Design review of a nanobody against biotin carboxyl carrier protein

The target is the biotin carboxyl carrier protein of acetyl-CoA carboxylase from Actinomycetota, or possibly a single domain of it. The site is a hydrophobic patch on its strands, bordered by charged side chains and a proline-rich loop.

Target sequence: MATIKATMPGVFYRRPSPDADPYVEEGGSFTPGQTIALIEVMKTFNELKAEDAGRITRFLIDDGDEVSMGQDIAEVDG

Starting nanobody (VHH) sequence: QVQLQESGGGLVQPGGSLRLSCAASGLLFSIYRASWYRQAPGKERELVATTNHDGSSTQYADSVKGRFTISRDNAKNTVSLQMNSLKPEDTAVYYCNLRLDYYGIDEDYWGQGTQVTVSS

A model of the two together, with the target as the first chain:
Amino acid sequence: MATIKATMPGVFYRRPSPDADPYVEEGGSFTPGQTIALIEVMKTFNELKAEDAGRITRFLIDDGDEVSMGQDIAEVDG
Amino acid sequence: QVQLQESGGGLVQPGGSLRLSCAASGLLFSIYRASWYRQAPGKERELVATTNHDGSSTQYADSVKGRFTISRDNAKNTVSLQMNSLKPEDTAVYYCNLRLDYYGIDEDYWGQGTQVTVSS
């Protein structure tokens, strides 16, 4: 089982704004360089970008949850 | 550090056009609502045009509908205001604004303004 991991500690968000669609839906495909989520550190937002193509089967965490470096945030296939 | 740099203001005749541009740095531009406000002498600052984070939704003040167009380019970190059919009443300092409203995070950034003067 492959996963996408957090690249830094912080607060996780799946979408560019609270009322927008997520960058990638569960079941959705993504390409290299595509933004998957944001990680916010002390009010600075950082993009989490895919390194490879794939498909998100499910997210393991929710918007507003804290994450640690290396923590699994989504299961993928692809 | 966050910086908003406005450009494109100037003196123009009635009926003319100007394109304002605002370049943003020091933040993730693509998650901000972008807006243009203006303030004429002796008046309160008023919203002119606003657009959401990806430009898919726009709103305009009634006084500028059909004449002004807000647009953004998230790849270049810019928001622009195309102003056509300019009138003396459009004379004002125009301000770029970026606003973030994420859970518990309320950030609001303003440019220094660019003067637009519409006069014969």
């Amino acid at each position: 089982m492959a996963t996408i991991k957090a690249t830094m500690p912080g607060v996780f968000y799946r979408r560019p704004s609270p009322d927008a669609d997520p960058y990638v839906e569960e079941g959705g495909s993504f390409t290299p360089g595509q933004t998957i989520a944001l990680i916010e550190v002390m009010k600075t937002f950082n993009e989490l970008k895919a390194e490879d193509a794939g498909r998100i089967t499910r997210f393991l965490i929710d918007d507003g949850d804290e994450v640690s470096m290396g923590q699994d945030i989504a299961e993928v296939d692809g | 550090q966050v910086q908003l740099q406005e450009s494109g203001g100037g003196l123009v005749q009635p009926g003319g056009s100007l394109r304002l541009s605002c370049a943003a740095s020091g933040l993730l531009f693509s998650i901000y609502r972008a807006s243009w406000y203006r303030q004429a002498p002796g008046k309160e600052r008023e919203l002119v045009a606003t657009t959401n984070h990806d430009g898919s939704s726009t709103q305009y003040a009634d006084s500028v509908k059909g004449r002004f167009t807000i647009s953004r380019d998230n790849a270049k970190n810019t928001v622009s205001l195309q102003m056509n059919s300019l009138k003396p009443e459009d004379t004002a300092v125009y301000y770029c604004n970026l606003r973030l409203d994420y859970y518990g995070i309320d950030e609001d950034y303003w440019g220094q303004g660019t003067q637009v003067t519409v006069s014969s």

Numbering is sequential along each chain and follows no antibody scheme. The target's strands present Y13, L38 and F45 alongside E40 and E47, while the loop supplies R15, P16, S17 and P18. The starting binder meets this surface with L28 and I31 in CDR1, H53 in CDR2, and L100, Y102, Y103 and I105 in CDR3.

All structures and binding effects described here are computed, not measured. Each step mutates the incumbent, the best design so far, and is compared with it. Mutations carry forward only when the variant becomes the incumbent.

1. L28Y makes predicted binding much weaker. In the starting design, this CDR1 leucine rests against target F45 and E47; with tyrosine, the complex cannot be modelled with confidence. A longer, rigid ring with a polar tip may fit poorly in a space that suits leucine.

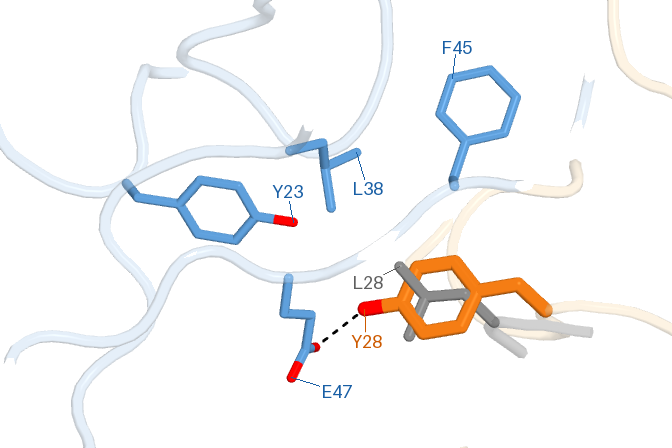
Binder mutation L28Y near target Y23, L38, F45 and E47, with the old side chain in gray, the new one in orange and target residues in blue. In every panel, a dashed line is a polar contact in that particular model; the text goes by what most predictions agree on, which may be fewer bonds.

2. Y102K scores far below the incumbent. The binder's tyrosine lies against target Y13, P16, S17, P18, L38 and F45 and hydrogen-bonds to the backbone of R15, spanning strands and loop. The lysine variant has no reliable placement on the target. A flexible, charged chain probably cannot replace a broad ring among these largely nonpolar neighbors.

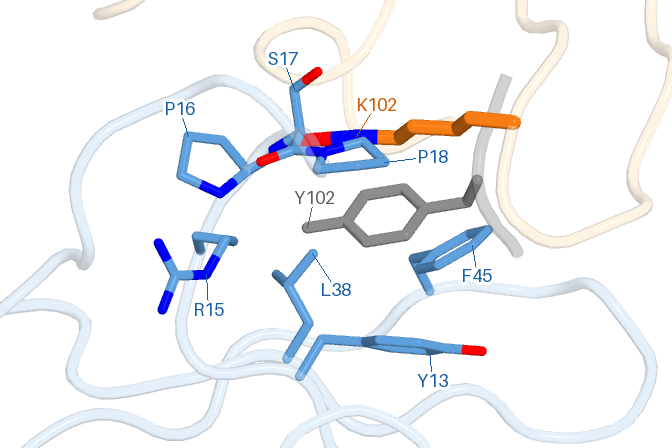
Binder mutation Y102K with target Y13, L38, F45 and the loop from R15 to P18.

3. D54N outperforms the starting design in silico by a wide margin and becomes the incumbent. Neither aspartate nor asparagine at this CDR2 position keeps a steady contact with the target, and elsewhere binder Y102 loses its contact with target P16. The contacts do not explain the gain. Removing a negative charge may help against an acidic target, or may alter the shape of CDR2.

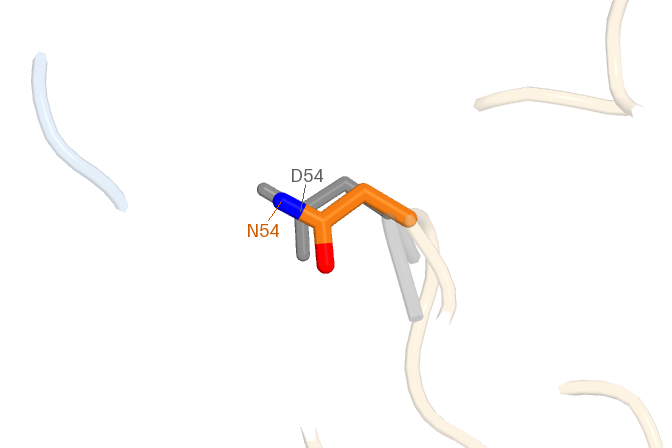
Binder mutation D54N, with no target residue close enough to be drawn.

4. With L28I/D101K, predicted binding is far weaker. In the incumbent, binder L28 leans on target F45 and E47, while D101 in CDR3 only grazes target P18. The variant yields no trustworthy model of the complex. One mutation moves a branch closer to the backbone and the other reverses a charge; either or both could be responsible.

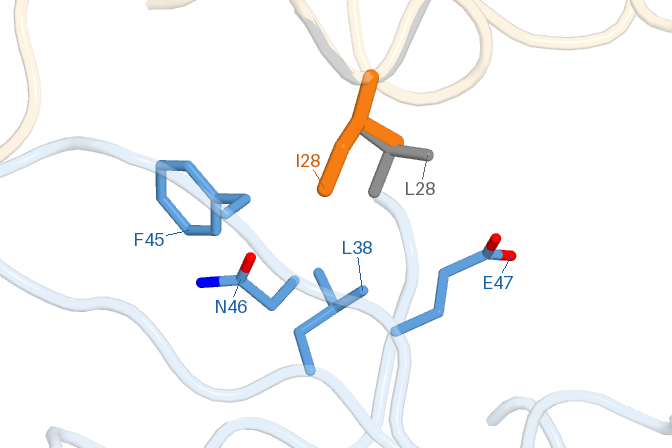
Binder mutation L28I, with the variant laid onto the earlier design's pose, beside target L38, F45, N46 and E47.

5. Y102I underperforms badly in silico. No dependable binding arrangement emerges without the tyrosine's contacts to target Y13, S17, P18, L38 and F45. Isoleucine is hydrophobic, but it is shorter and has no hydroxyl to offer the backbone of target R15. Together with step 2, this suggests that the position depends on tyrosine's shape, its hydrogen bond, or both.

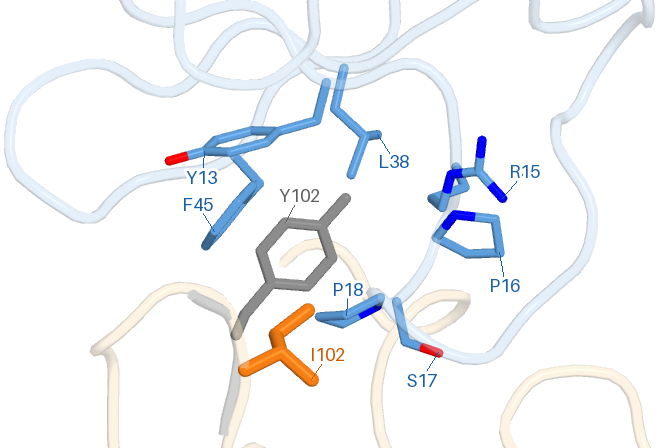
Binder mutation Y102I among target Y13, R15, P16, S17, P18, L38 and F45.

6. E107L scores above the incumbent and is carried forward with D54N. The CDR3 glutamate makes only marginal contact with target K43, despite their opposite charges, whereas leucine packs against it. Lysine has a long hydrocarbon stem, and covering that stem may be worth more than a loose, exposed charge pairing.

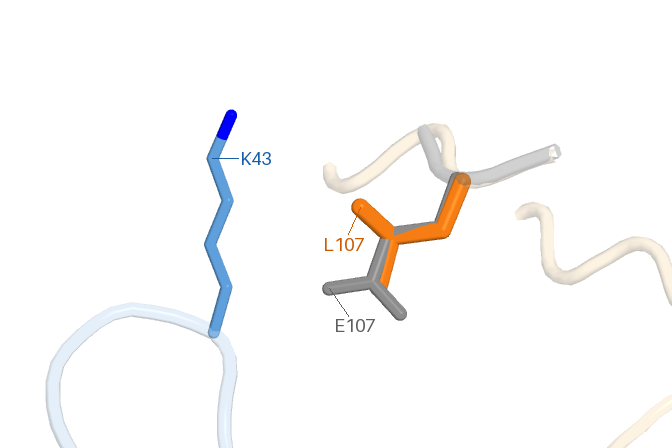
Binder mutation E107L next to target K43.

7. Predicted binding is much weaker after L107F. The leucine's close contact with target K43 dwindles to a glancing one with phenylalanine. A larger hydrophobe thus brings no extra packing here, perhaps because a flat, rigid ring cannot settle against the lysine as leucine does.

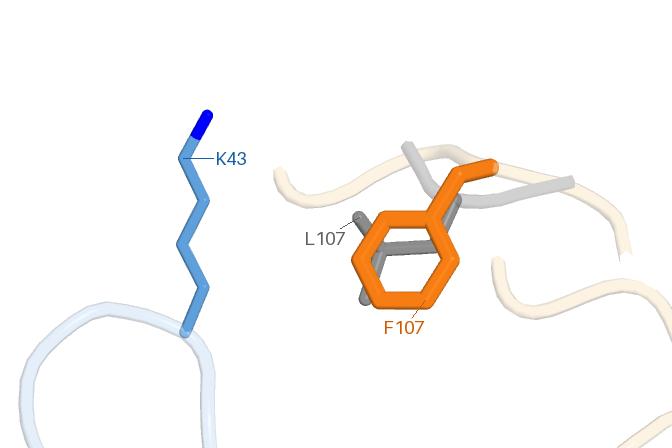
Binder mutation L107F alongside target K43.

8. I31R scores well below the incumbent, a large loss. This CDR1 isoleucine touches both P16 in the target's loop and F45 on a strand, and the arginine variant cannot be placed with confidence. A long, charged side chain is probably hard to accommodate between those nonpolar rings.

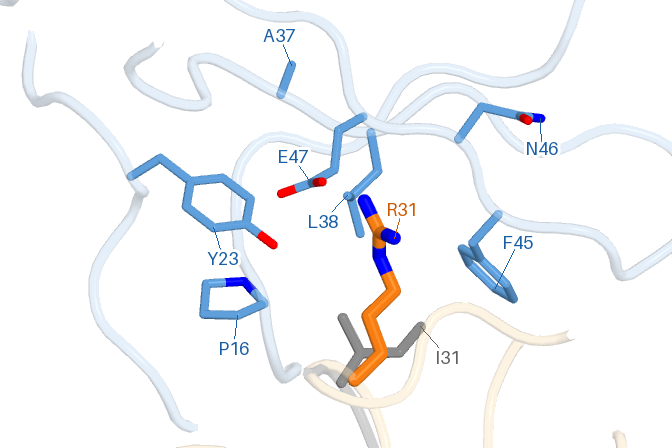
Binder mutation I31R, with the variant overlaid on the earlier design's pose, near target P16, Y23, L38, F45 and E47.

9. The pair Y102F/I105K greatly underperforms in silico. Binder F102 keeps most of the tyrosine's neighbors and adds target P16, but loses L38 and the hydrogen bond to the R15 backbone. Binder I105 sits against target E40, K43 and F45; K105 retains only E40, with which it forms a salt bridge. Binder Y103 also gains contact with target D63. The new interactions apparently fail to repay the lost hydrogen bond and nonpolar packing, though the cost cannot be divided between the mutations.

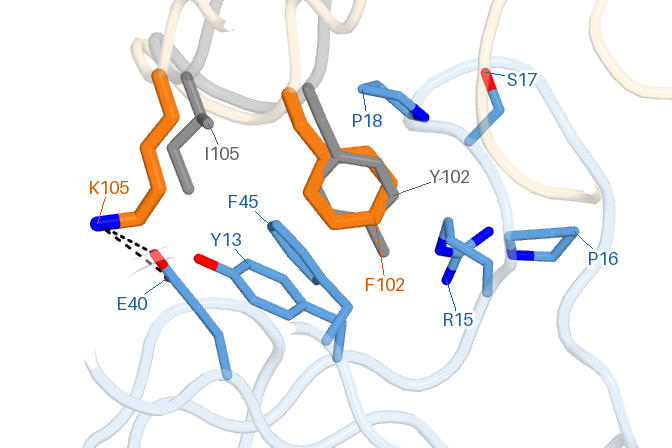
Binder mutations Y102F/I105K with target Y13, E40, F45 and the loop from R15 to P18.

10. I31A leaves predicted binding far weaker. The isoleucine's contacts with target P16 and F45 give way to a complex too uncertain to interpret. Alanine adds neither charge nor bulk, so the likely problem is that a methyl group cannot fill the space between them.

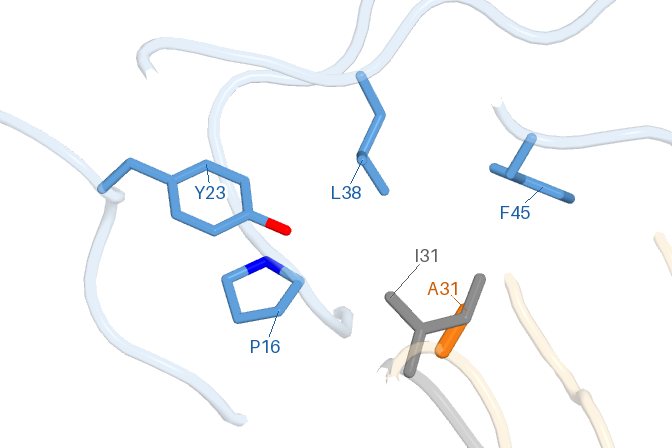
Binder mutation I31A facing target P16, Y23, L38 and F45.

11. H53W/D106E outperforms the incumbent in silico, and both mutations join D54N and E107L. In CDR2, tryptophan keeps the histidine's contact with target P16 and extends to A20. In CDR3, neither D106 nor E106 engages the target consistently. Wider coverage of the loop by the indole ring is a plausible explanation, but the paired change leaves each mutation's share unknown.

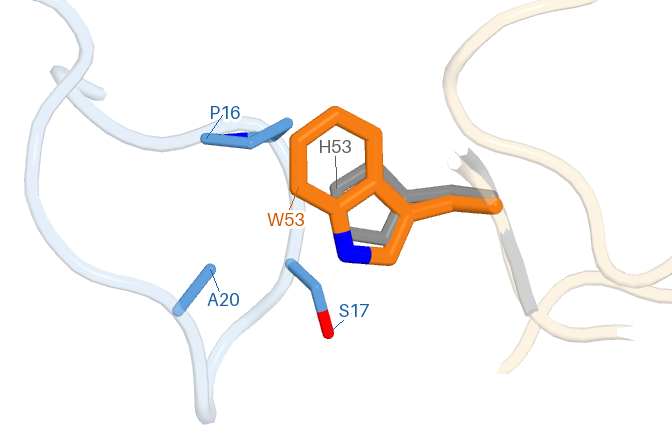
Binder mutation H53W beside target P16, S17 and A20.

12. I31T scores far below the new incumbent. Where isoleucine rests on target P16 and F45, threonine merely brushes P16 and L38. It preserves the branching near the backbone but is smaller and polar. The arginine, alanine and threonine results all fit a need for a medium-sized nonpolar side chain here.

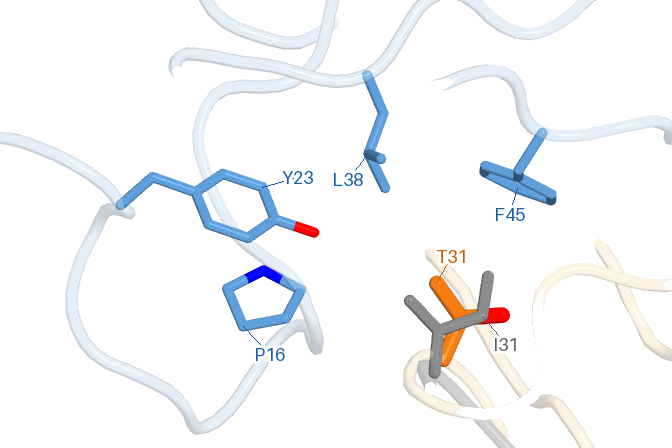
Binder mutation I31T near target P16, Y23, L38 and F45.

13. W53S sharply weakens predicted binding. Serine holds neither of the tryptophan's contacts, with target P16 and A20, although binder Y102 regains P16. Because binder E106 is unchanged, this step supports a role for the large ring at position 53. It does not establish how much tryptophan improves on histidine.

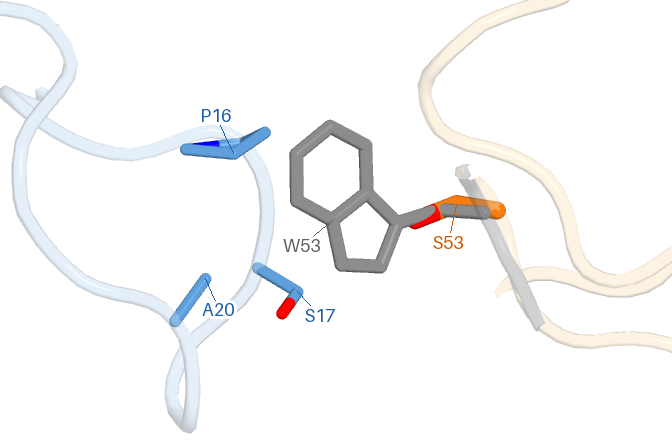
Binder mutation W53S with target P16, S17 and A20.

14. In silico, D101R underperforms by a large margin. Both side chains at this CDR3 position only skim target P18, so the contacts offer no explanation. Aspartate might help shape the loop that presents binder Y102, which would also fit the lysine variant in step 4. Added positive charge is evidently no general route to stronger predicted binding on this acidic target.

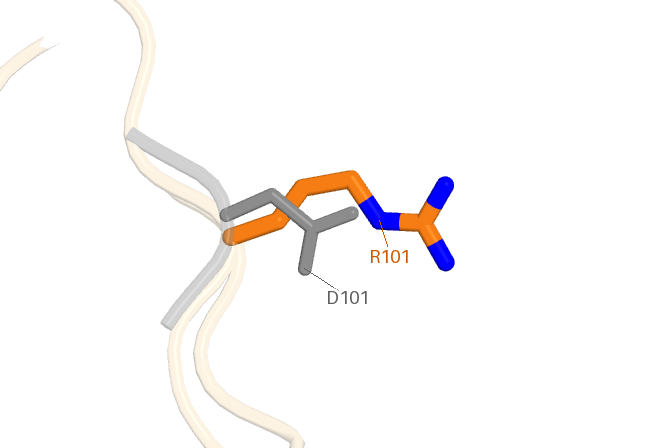
Binder mutation D101R, with no target residue near enough to appear.

15. Y102F/I105P scores far below the incumbent. Binder Y102 ordinarily links the target's loop to its strands, and I105 covers target E40, K43 and F45, but this variant has no convincing docked structure. Phenylalanine lacks the hydrogen-bonding hydroxyl, and proline may distort the CDR3 backbone. As in step 9, the effect of Y102F alone remains unresolved.

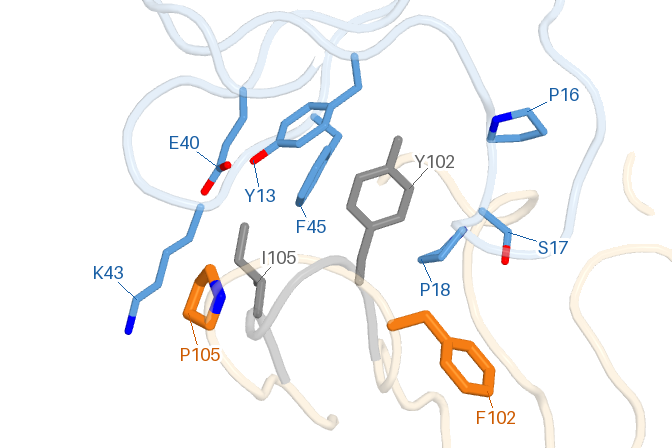
Binder mutations Y102F/I105P among target Y13, P16, S17, P18, E40, K43 and F45.

16. With I105L, predicted binding is much weaker. Leucine still meets target K43 and F45 but loses E40, while binder Y102 picks up target P16. Since the two side chains are isomers, the loss suggests that this position is sensitive to shape as well as hydrophobicity.

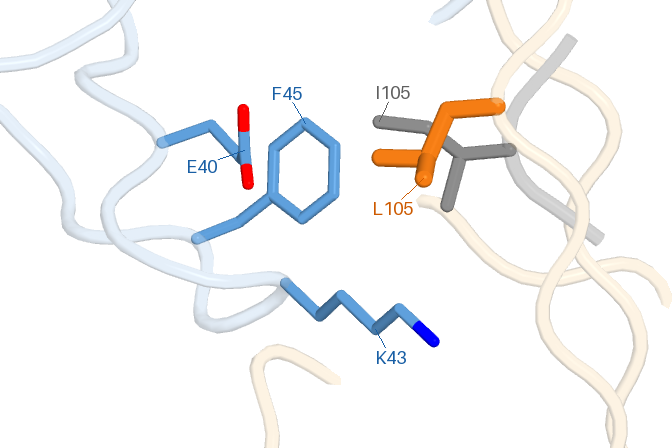
Binder mutation I105L beside target E40, K43 and F45.

The best design overall is the incumbent from step 11, carrying H53W/D54N/D106E/E107L. Its predicted binding is far stronger than that of the starting nanobody, and its interface is modelled with confidence.

Final sequence: QVQLQESGGGLVQPGGSLRLSCAASGLLFSIYRASWYRQAPGKERELVATTNWNGSSTQYADSVKGRFTISRDNAKNTVSLQMNSLKPEDTAVYYCNLRLDYYGIELDYWGQGTQVTVSS

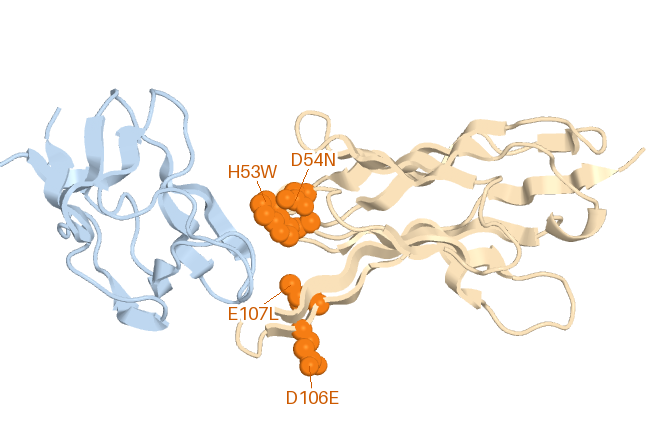
The whole final complex, with the target in pale blue, the binder in pale orange and the side chains of H53W/D54N/D106E/E107L as orange spheres.

The predictions favor a binder that surrounds target F45 with closely fitted hydrophobic side chains, here L28, I31, L100, Y102 and I105. Binder position 102 is best served by tyrosine, which also reaches the loop and hydrogen-bonds to the backbone of target R15. Isoleucine is preferred at 31 and 105, and leucine at 28. Binder Y103 lies against target Y13 and P18, though neither it nor L100 is tested by mutation.

Around that core, the predictions favor a large aromatic at binder position 53, over target P16 and A20, and leucine at 107, against target K43. They also prefer asparagine to aspartate at binder position 54 and retain aspartate at 101, although neither position makes substantial contact. They disfavor charged or undersized side chains in the hydrophobic core, aromatic replacements at 28 and 107, and positive charge at 101. Even conservative swaps call for caution, since moving a single methyl branch at 105 greatly weakens predicted binding.